Researcher: What is the target, and where does the antibody sit on it?

Modeller: It is a Gordonia protein containing a MerR-type helix-turn-helix domain, and our sequence may be just that domain. The antibody's variable fragment covers a patch of helices and neighbouring loops. All structures and binding effects here come from computer prediction, with nothing measured at the bench.

Researcher: The target sequence is MSSVTLPKDRYLLKTAEFAKAIGSSPKTVRNWRLAGLGPRPTRLSASDVRYTPEDIEAWVRAVKKAGSVQAVPFGGAK

The starting antibody is VH: EVQLQQSGAELVKPGASVKLSCTSSGFSFTADDIQWVKQRPEEGLEWIGRIALFNGNIKYDPKFQGKATITVDTSSNTAYLQLNSLTSEDTALYYCTRERYLSPAPFAYWGQGTLVTVSA VL: DIQMTQSPASLSASVGETVTITCRASGNIDDLLSWFQQKQGKSPQLLVYSASNLADGVPSRFSGSGSGTQYSLKINSLQPEDFGTYYCQHDGWDGGTFGGGTKLEIK

The predicted pose of the binder on its target:
């Protein structure tokens, strides 16, 4: 599998895009974020939250290993 | 190269069931979904439903609730669409698609389609 | 459930013209809208994802725009290979509804 360096501003996923990718709602993703769960967010502004592919991938691996989203608080494992 | 290979054409009688398959080559995860799409002759695309591979969540269009069942076998990278209680309205070309979100740009991969013909 | 209204249903245009196809969603879809091209006898192919991003290999004469409930696909300077049927799709956590399609024919 080859790797490609992404321009950060072109491949930063919005809340809705990330929610779609994991079969969940934007409200669920927002609730996770408020509870300190989910991938590490990247704030472009006070009201504009994005997720990088790198942070999504790290979170996916952690959730699969732990067996639940609730078992992987963001920032806590690092 | 990613390819989606769908099972062959089906000729079935009204009231029967059919199970179509869609096998992916080249990779197996992770933030992808698999969707099924119906297209009747000379008509538009109708979304049947989707399974999200991350958590197994399945969503159906209300029109297909009870008509269609989506399953996946991750060990063989194969998705299935079962159609029940077939009628002439189910005569169509059925596509599977796979969308990837964790690459430089999202891709949509489409199978070649499986023709299902329901004939008395 | 989100409904997608695509217009026009058919469109005649000459090579070199610019055309615009629109899709309206019955509720906010947060830019989760894709555009596909389908040529006769072929599977659909992705043109635009997330409302405005061109898929790899798609010529720059195609562009997507819009937000909220209103979205458009614009094709500048039509080429012979652009004739076919175009579909929008909302594809989100809540479903994957297609628009009714726009058949683009040579005038």
């Amino acid at each position: 599998m080859s790797s490609v360096t992404l321009p950060k501003d072109r491949y930063l996923l919005k809340t809705a895009e990330f929610a779609k990718a994991i079969g969940s709602s934007p409200k669920t993703v927002r609730n996770w974020r408020l509870a300190g769960l989910g991938p590490r967010p990247t704030r472009l502004s006070a009201s504009d939250v994005r997720y990088t592919p790198e942070d999504i991938e790290a979170w996916v691996r952690a959730v699969k290993k732990a067996g639940s989203v609730q078992a992987v608080p963001f920032g806590g494992a690092k | 190269e990613v390819q989606l290979q769908q099972s062959g054409a089906e000729l079935v009688k009204p009231g029967a069931s059919v199970k179509l398959s869609c096998t992916s080559s080249g990779f197996s995860f992770t933030a992808d979904d698999i969707q099924w799409v119906k297209q009747r002759p000379e008509e538009g695309l109708e979304w049947i439903g989707r399974i999200a591979l991350f958590n197994g969540n399945i969503k159906y269009d209300p029109k297909f609730q009870g008509k269609a069942t989506i399953t996946v076998d991750t060990s063989s990278n194969t998705a299935y669409l079962q159609l029940n209680s077939l009628t002439s309205e189910d005569t169509a070309l059925y596509y599977c698609t796979r969308e990837r979100y964790l690459s430089p740009a999202p891709f949509a991969y489409w199978g070649q389609g499986t023709l299902v013909t329901v004939s008395a | 459930d989100i409904q997608m209204t695509q217009s026009p249903a058919s469109l005649s245009a000459s090579v070199g013209e610019t055309v615009t196809i629109t899709c309206r969603a019955s509720g906010n879809i947060d830019d989760l809208l894709s555009w596909f091209q389908q040529k006769q006898g072929k599977s659909p192919q992705l043109l635009v994802y997330s409302a405005s991003n061109l898929a790899d290999g798609v010529p720059s004469r195609f562009s997507g725009s819009g937000s909220g409930t209103q979205y458009s696909l614009k094709i500048n300077s039509l080429q012979p290979e652009d004739f076919g049927t175009y579909y929008c799709q909302h594809d989100g956590w809540d479903g994957g509804t297609f628009g009714g399609g726009t058949k683009l024919e040579i005038k």

Modeller: Numbering runs sequentially along each chain. H: and L: mark the heavy and light chains, and unprefixed residues are the target's. At the start, H:Glu99 and L:Asp91 form salt bridges with Lys20, while L:Trp93 lies against Ser24, Ser25 and Pro26.

Researcher: Take H:R100G + H:P104R + L:L32F. H:Arg100 has no lasting contact, H:Pro104 rests on Leu6, and L:Leu32 meets Ala16, Glu17 and Lys20.

Modeller: This mutant ranks far worse than the start, with no reliable binding pose. Glycine might loosen the third heavy-chain loop, or phenylalanine might crowd the helix, but the changes cannot be separated.

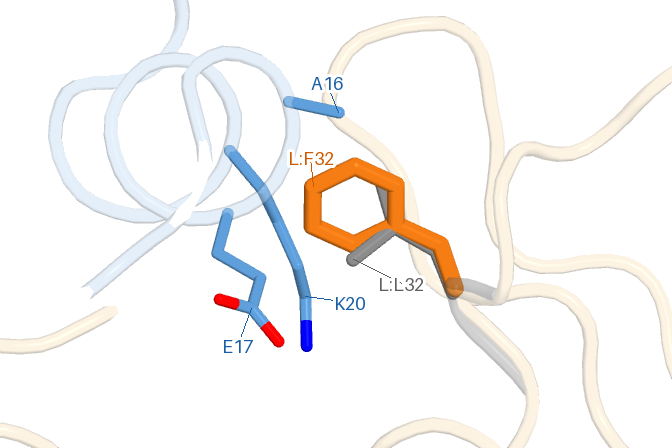
L:L32F overlaid near Ala16, Glu17 and Lys20, with the old side chain gray, the new one orange and the target blue. These views use one predicted model apiece and draw its polar contacts as dashes; only those that persist from model to model count as bonds in the text.

Researcher: And H:N55A + H:P104L + L:G92L? H:Asn55 hydrogen-bonds to the Ile22 backbone, H:Pro104 touches Leu6, and L:Gly92 grazes Lys20.

Modeller: A large predicted loss, and the placement becomes uncertain. Alanine cannot make that side-chain hydrogen bond, and leucine may not fit where glycine sat.

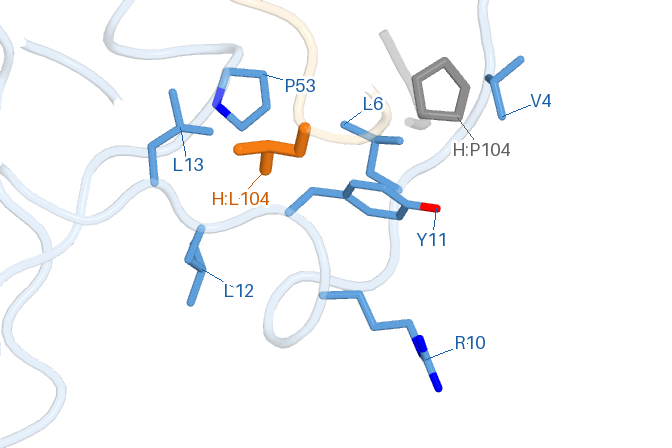
H:P104L overlaid near Leu6, Tyr11 and Pro53.

Researcher: What about H:T30I + H:A31Q + L:Y49W? H:Thr30 brushes Lys64, H:Ala31 brushes Ala21, and the framework residue L:Tyr49 has no consistent partner.

Modeller: It is predicted to destabilize the complex greatly, leaving no dependable pose. All three side chains grow, so crowding is possible, but those faint contacts explain little.

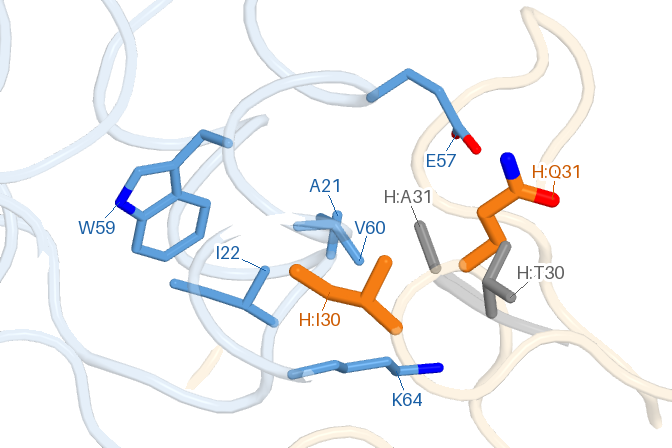
H:T30I + H:A31Q overlaid near Ala21, Val60 and Lys64.

Researcher: H:N55L + L:D31N replaces the asparagine bonded to Ile22 and the aspartate paired with Lys14.

Modeller: It ranks worse, and no pose stands out. Leucine lacks the hydrogen-bonding amide and asparagine lacks the charge, so either loss could matter.

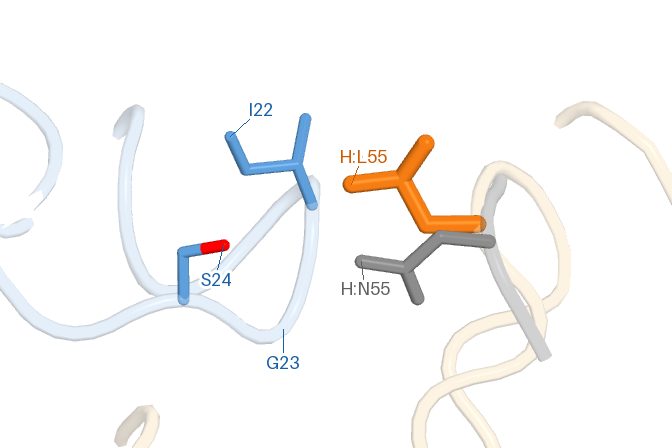
H:N55L beside Ile22, Gly23 and Ser24.

Researcher: How does H:F29L + H:F54M + H:P104S fare? H:Phe29 leans on Val60, H:Phe54 on Ile22, Trp59 and Val60, and H:Pro104 on Leu6.

Modeller: A predicted loss, without a trustworthy pose. Removing both rings may leave the hydrophobic patch around Val60 poorly covered.

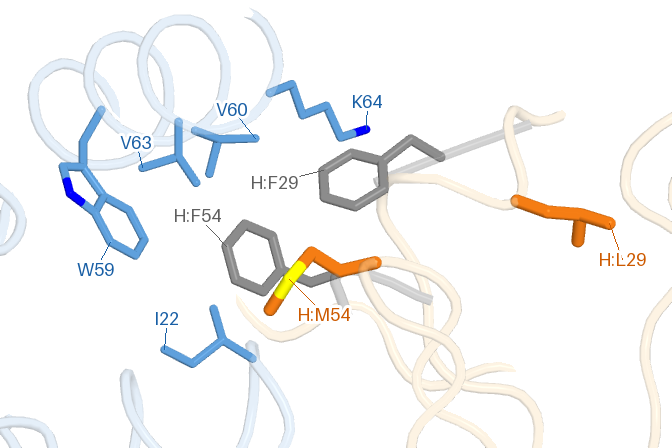
H:F29L + H:F54M overlaid near Ile22, Trp59 and Val60.

Researcher: Consider H:Y101E + L:S50E. H:Tyr101 lies against Lys20 and Ala21, and L:Ser50 hydrogen-bonds to Glu17.

Modeller: This ranks far worse and has no settled placement. A glutamate facing Glu17 probably repels it, and the tyrosine's packing surface goes too.

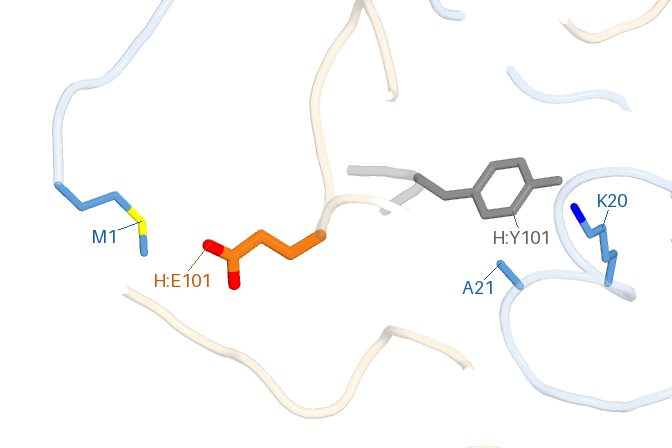
H:Y101E overlaid near Lys20 and Ala21.

Researcher: What of H:D33H + H:P104R + H:A105Y? H:Asp33 just reaches Lys20, H:Pro104 sits on Leu6, and H:Ala105 holds no regular contact.

Modeller: It is predicted to stabilize the complex and becomes the best design so far. H:His33 packs against Lys20 and Ala21 and hydrogen-bonds to their backbones. H:Arg104 meets Asp9, a suitable neighbour for a positive charge, while H:Tyr105 finds no partner. L:Ser50 gains a bond to Tyr11, although H:Asn57 loses its bond to Gly23 and H:Tyr101 loses its packing. The new polar contacts may outweigh those losses. H:P104R also appeared in the first mutant, so it does not guarantee a gain.

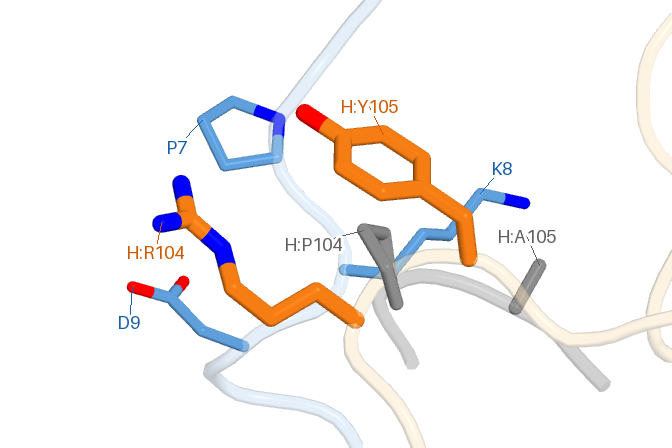
H:P104R + H:A105Y near Pro7, Lys8 and Asp9, with the old binder overlaid.

Researcher: On that background, take H:F54L + H:R104Q + L:S50H. H:Phe54 covers Ile22, Trp59, Val60 and Val63, H:Arg104 touches Asp9, and L:Ser50 bonds to Tyr11 and Glu17.

Modeller: The predicted loss is large. H:Leu54 keeps only Ile22 and Val60, H:Gln104 merely skims the Asp9 loop, and H:Asn55 lets go of Gly23. L:His50 retains the serine's bonds, so weaker contacts on the heavy-chain side may be responsible.

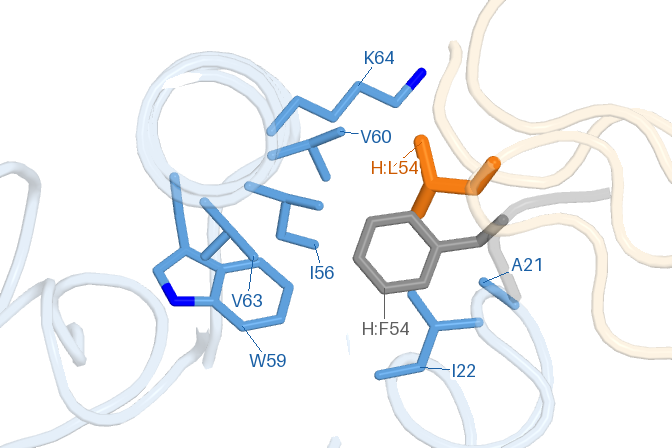
H:F54L beside Ile22, Trp59, Val60 and Val63.

Researcher: And H:Y101L + H:L102G? H:Tyr101 now only grazes Leu13 and Lys20, while H:Leu102 rests on Ala21 and Ile56.

Modeller: This ranks better and is carried forward. H:Leu101 nestles against Leu13 and Ile56, H:Gly102 lightly touches Tyr11 and Pro53, and H:Pro106 reaches Tyr11. H:His33 loses its backbone bonds. Glycine plausibly lets the loop resettle so that the new leucine fits among hydrophobic side chains.

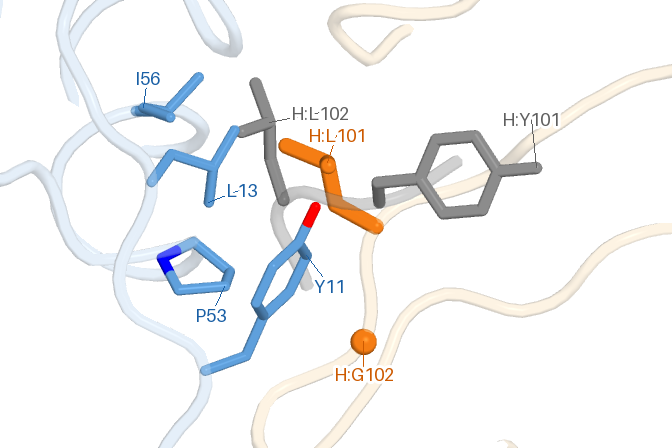
H:Y101L + H:L102G near Tyr11, Leu13, Pro53 and Ile56, with the old binder overlaid.

Researcher: What happens with H:H33N + H:P106M + L:D31W? H:His33 lies on Lys20, H:Pro106 lies on Tyr11, and L:Asp31 forms a salt bridge with Lys14.

Modeller: A predicted gain makes this the best design so far. H:Asn33 bonds to the Lys20 backbone and H:Met106 keeps the Tyr11 contact, while H:Leu101 leaves Ile56. L:Trp31 hardly touches Lys14, so that salt bridge seems dispensable here. The restored backbone bond may help, though no mutant isolates it.

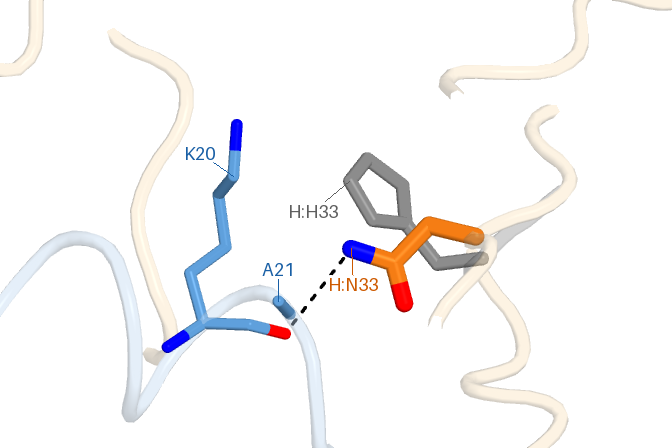
H:H33N beside Lys20 and Ala21.

Researcher: Now H:F29H + H:D32L + H:F54L. H:Phe29 sits against Glu57, H:Asp32 skims Ala21, and H:Phe54 spans Ile22, Trp59, Val60 and Val63.

Modeller: It ranks about the same and is not kept. H:His29 meets Glu57 and Arg61, H:Leu54 shifts to Trp59 and Lys64, and H:Leu32 takes over Val60, perhaps compensating for the missing ring. H:Asn33 switches its bond to Ala21, while H:Asn55 and H:Asn57 stop packing against Gly23.

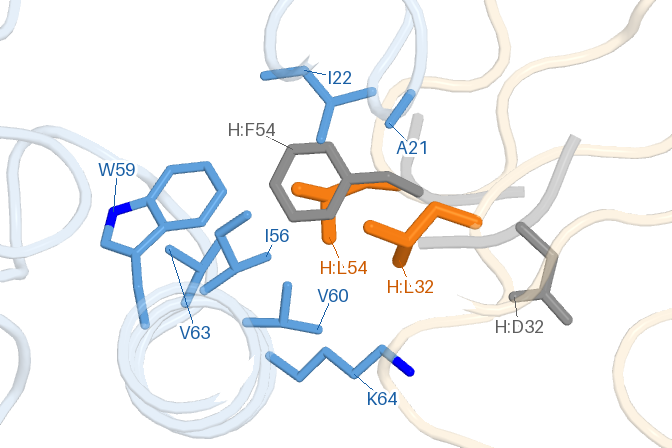
H:D32L + H:F54L near Trp59, Val60 and Lys64.

Researcher: How about H:R104Y + L:W31Y + L:L32H? H:Arg104 contacts Asp9, L:Trp31 brushes Lys14, and L:Leu32 touches Ala16 and Glu17.

Modeller: The predicted effect is neutral, so the best design so far stands. H:Tyr104 lies along Asp9 and Arg10, and both light-chain replacements keep the old contacts. Extra packing on Lys20, Ile22 and Ile56 brings no net gain. A positive charge at H:104 appears optional.

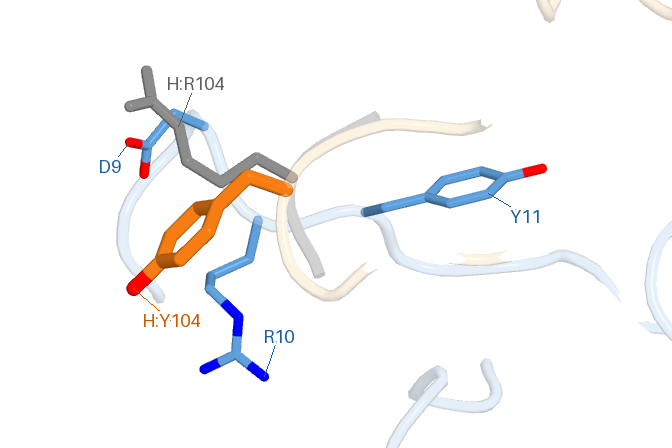
H:R104Y beside Asp9, Arg10 and Tyr11.

Researcher: Take H:S103P + H:M106E + L:L32W. H:Ser103 bonds to Glu54 and, backbone to backbone, to Tyr11. H:Met106 rests on Tyr11, and L:Leu32 on Ala16 and Glu17.

Modeller: This is predicted to destabilize the complex severely. H:Pro103 touches Pro53 but has neither a hydroxyl nor a backbone NH, and the serine's bonds vanish. H:Glu106 leaves Tyr11, and H:Arg104 leaves Asp9. L:Trp32 adds Lys20, but the lost grip around Tyr11 probably matters more.

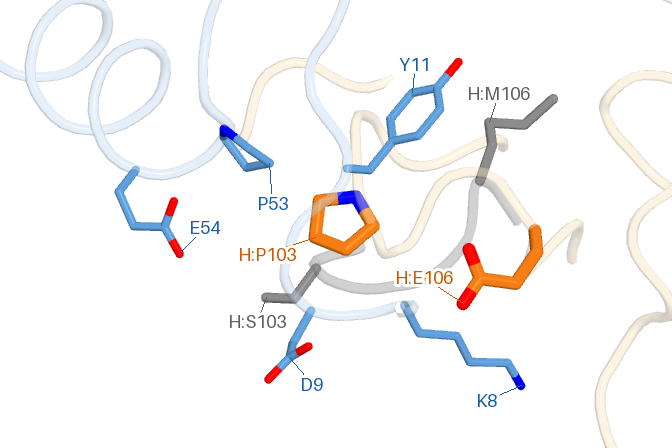
H:S103P + H:M106E near Tyr11, Pro53 and Glu54.

Researcher: What about H:N33V + H:N55T? H:Asn33 bonds to the backbone of Lys20, and H:Asn55 to those of Ile22 and Gly23.

Modeller: It ranks far worse. Neither replacement holds a contact, the antibody shifts, and packing on Pro53, Tyr11 and Lys20 is lost elsewhere. Valine cannot replace an amide and threonine may be too short, suggesting that these bonds help position the antibody.

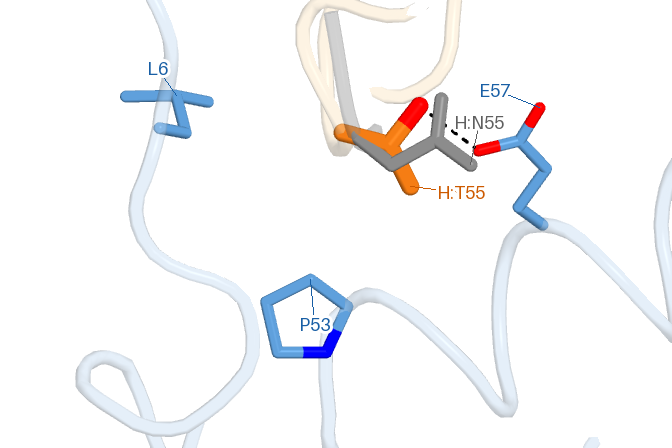
H:N55T with Leu6, Pro53 and Glu57, with the old binder overlaid.

Researcher: And H:A31S + H:N33F? H:Ala31 lightly touches Ala21, Ile22 and Ile56, and H:Asn33 holds the Lys20 backbone.

Modeller: A large predicted loss, with no convincing pose. Phenylalanine adds bulk without the hydrogen bond, and serine brings a polar group into nonpolar surroundings, so either may contribute.

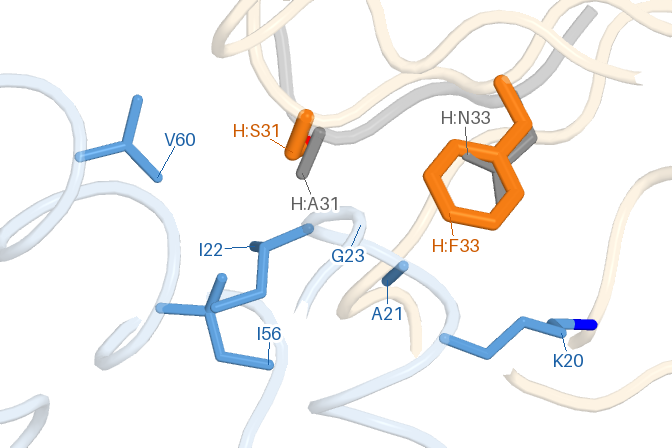
H:A31S + H:N33F overlaid near Lys20, Ala21 and Ile22.

Researcher: Consider H:F29Y + H:N33D + L:L32E. H:Phe29 contacts Glu57, H:Asn33 bonds to Lys20, and L:Leu32 lies on Ala16 and Glu17.

Modeller: The mutant ranks far worse, and its placement is unresolved. Aspartate cannot donate a hydrogen bond to a backbone carbonyl, though the starting design tolerates it there. The new glutamate may also repel Glu17.

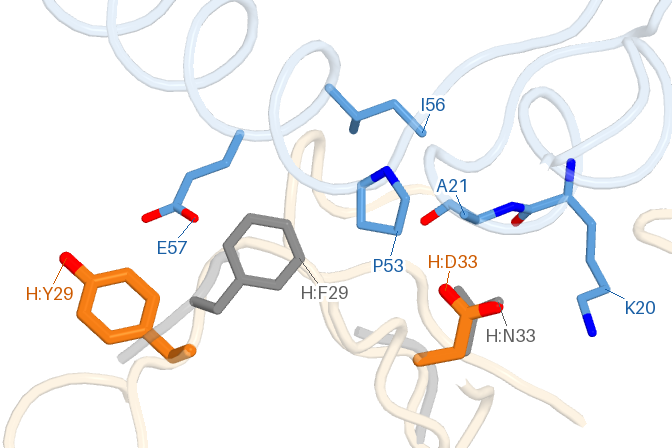
H:F29Y + H:N33D overlaid near Lys20, Ala21 and Glu57.

Researcher: How does H:F54I + L:S50E do? H:Phe54 covers Ile22, Trp59, Val60 and Val63, and L:Ser50 bonds to Glu17.

Modeller: It is predicted to destabilize the complex greatly, and no credible pose emerges. An acid again faces Glu17, and isoleucine probably covers less of the patch than the ring does.

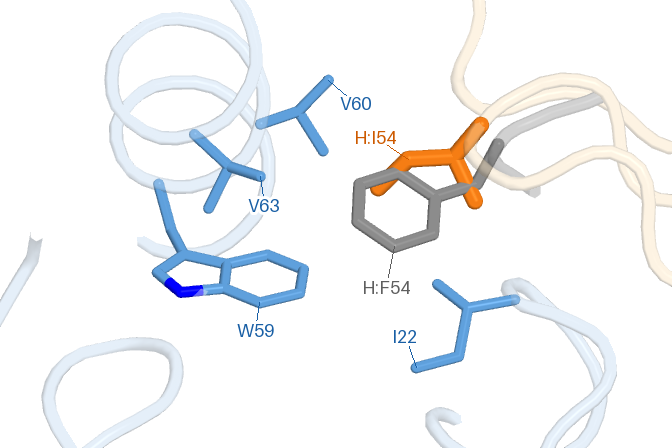
H:F54I beside Ile22, Trp59, Val60 and Val63.

Researcher: Which design comes out best overall?

Modeller: The one carrying H:D33N + H:Y101L + H:L102G + H:P104R + H:A105Y + H:P106M + L:D31W. It ranks far better than the start, with a confidently predicted interface.

Its sequence is VH: EVQLQQSGAELVKPGASVKLSCTSSGFSFTADNIQWVKQRPEEGLEWIGRIALFNGNIKYDPKFQGKATITVDTSSNTAYLQLNSLTSEDTALYYCTRERLGSRYMFAYWGQGTLVTVSA VL: DIQMTQSPASLSASVGETVTITCRASGNIDWLLSWFQQKQGKSPQLLVYSASNLADGVPSRFSGSGSGTQYSLKINSLQPEDFGTYYCQHDGWDGGTFGGGTKLEIK

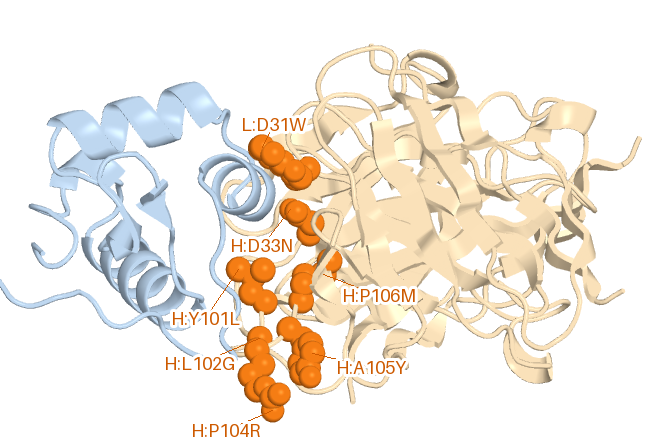
The whole final complex, with the target pale blue, the binder pale orange and side chains that differ from the start as orange spheres.

Researcher: So what does this target want from a binder?

Modeller: The predictions favor acids at H:99 and L:91 pairing with Lys20, and asparagines at H:33, H:55 and H:57 bonding to the backbone between Lys20 and Gly23. They favor phenylalanine at H:54 over the Ile22, Trp59, Val60 and Val63 patch, and tryptophan at L:93 along Gly23 to Pro26, although L:93, H:57 and those acids are never varied.

Around Tyr11, they favor leucine at H:101 followed by glycine, a hydrogen-bonding serine at H:103 and a nonpolar residue at H:106. H:104 accepts arginine or tyrosine beside Asp9. Near Glu17, serine suits L:50, and leucine or histidine suits L:32.

The predictions disfavor acids facing Glu17, larger aromatics at L:32, proline at H:103, nonpolar replacements at H:33 or H:55, and a smaller H:54 without compensating packing. Every mutant combines changes, so each of these preferences remains an inference.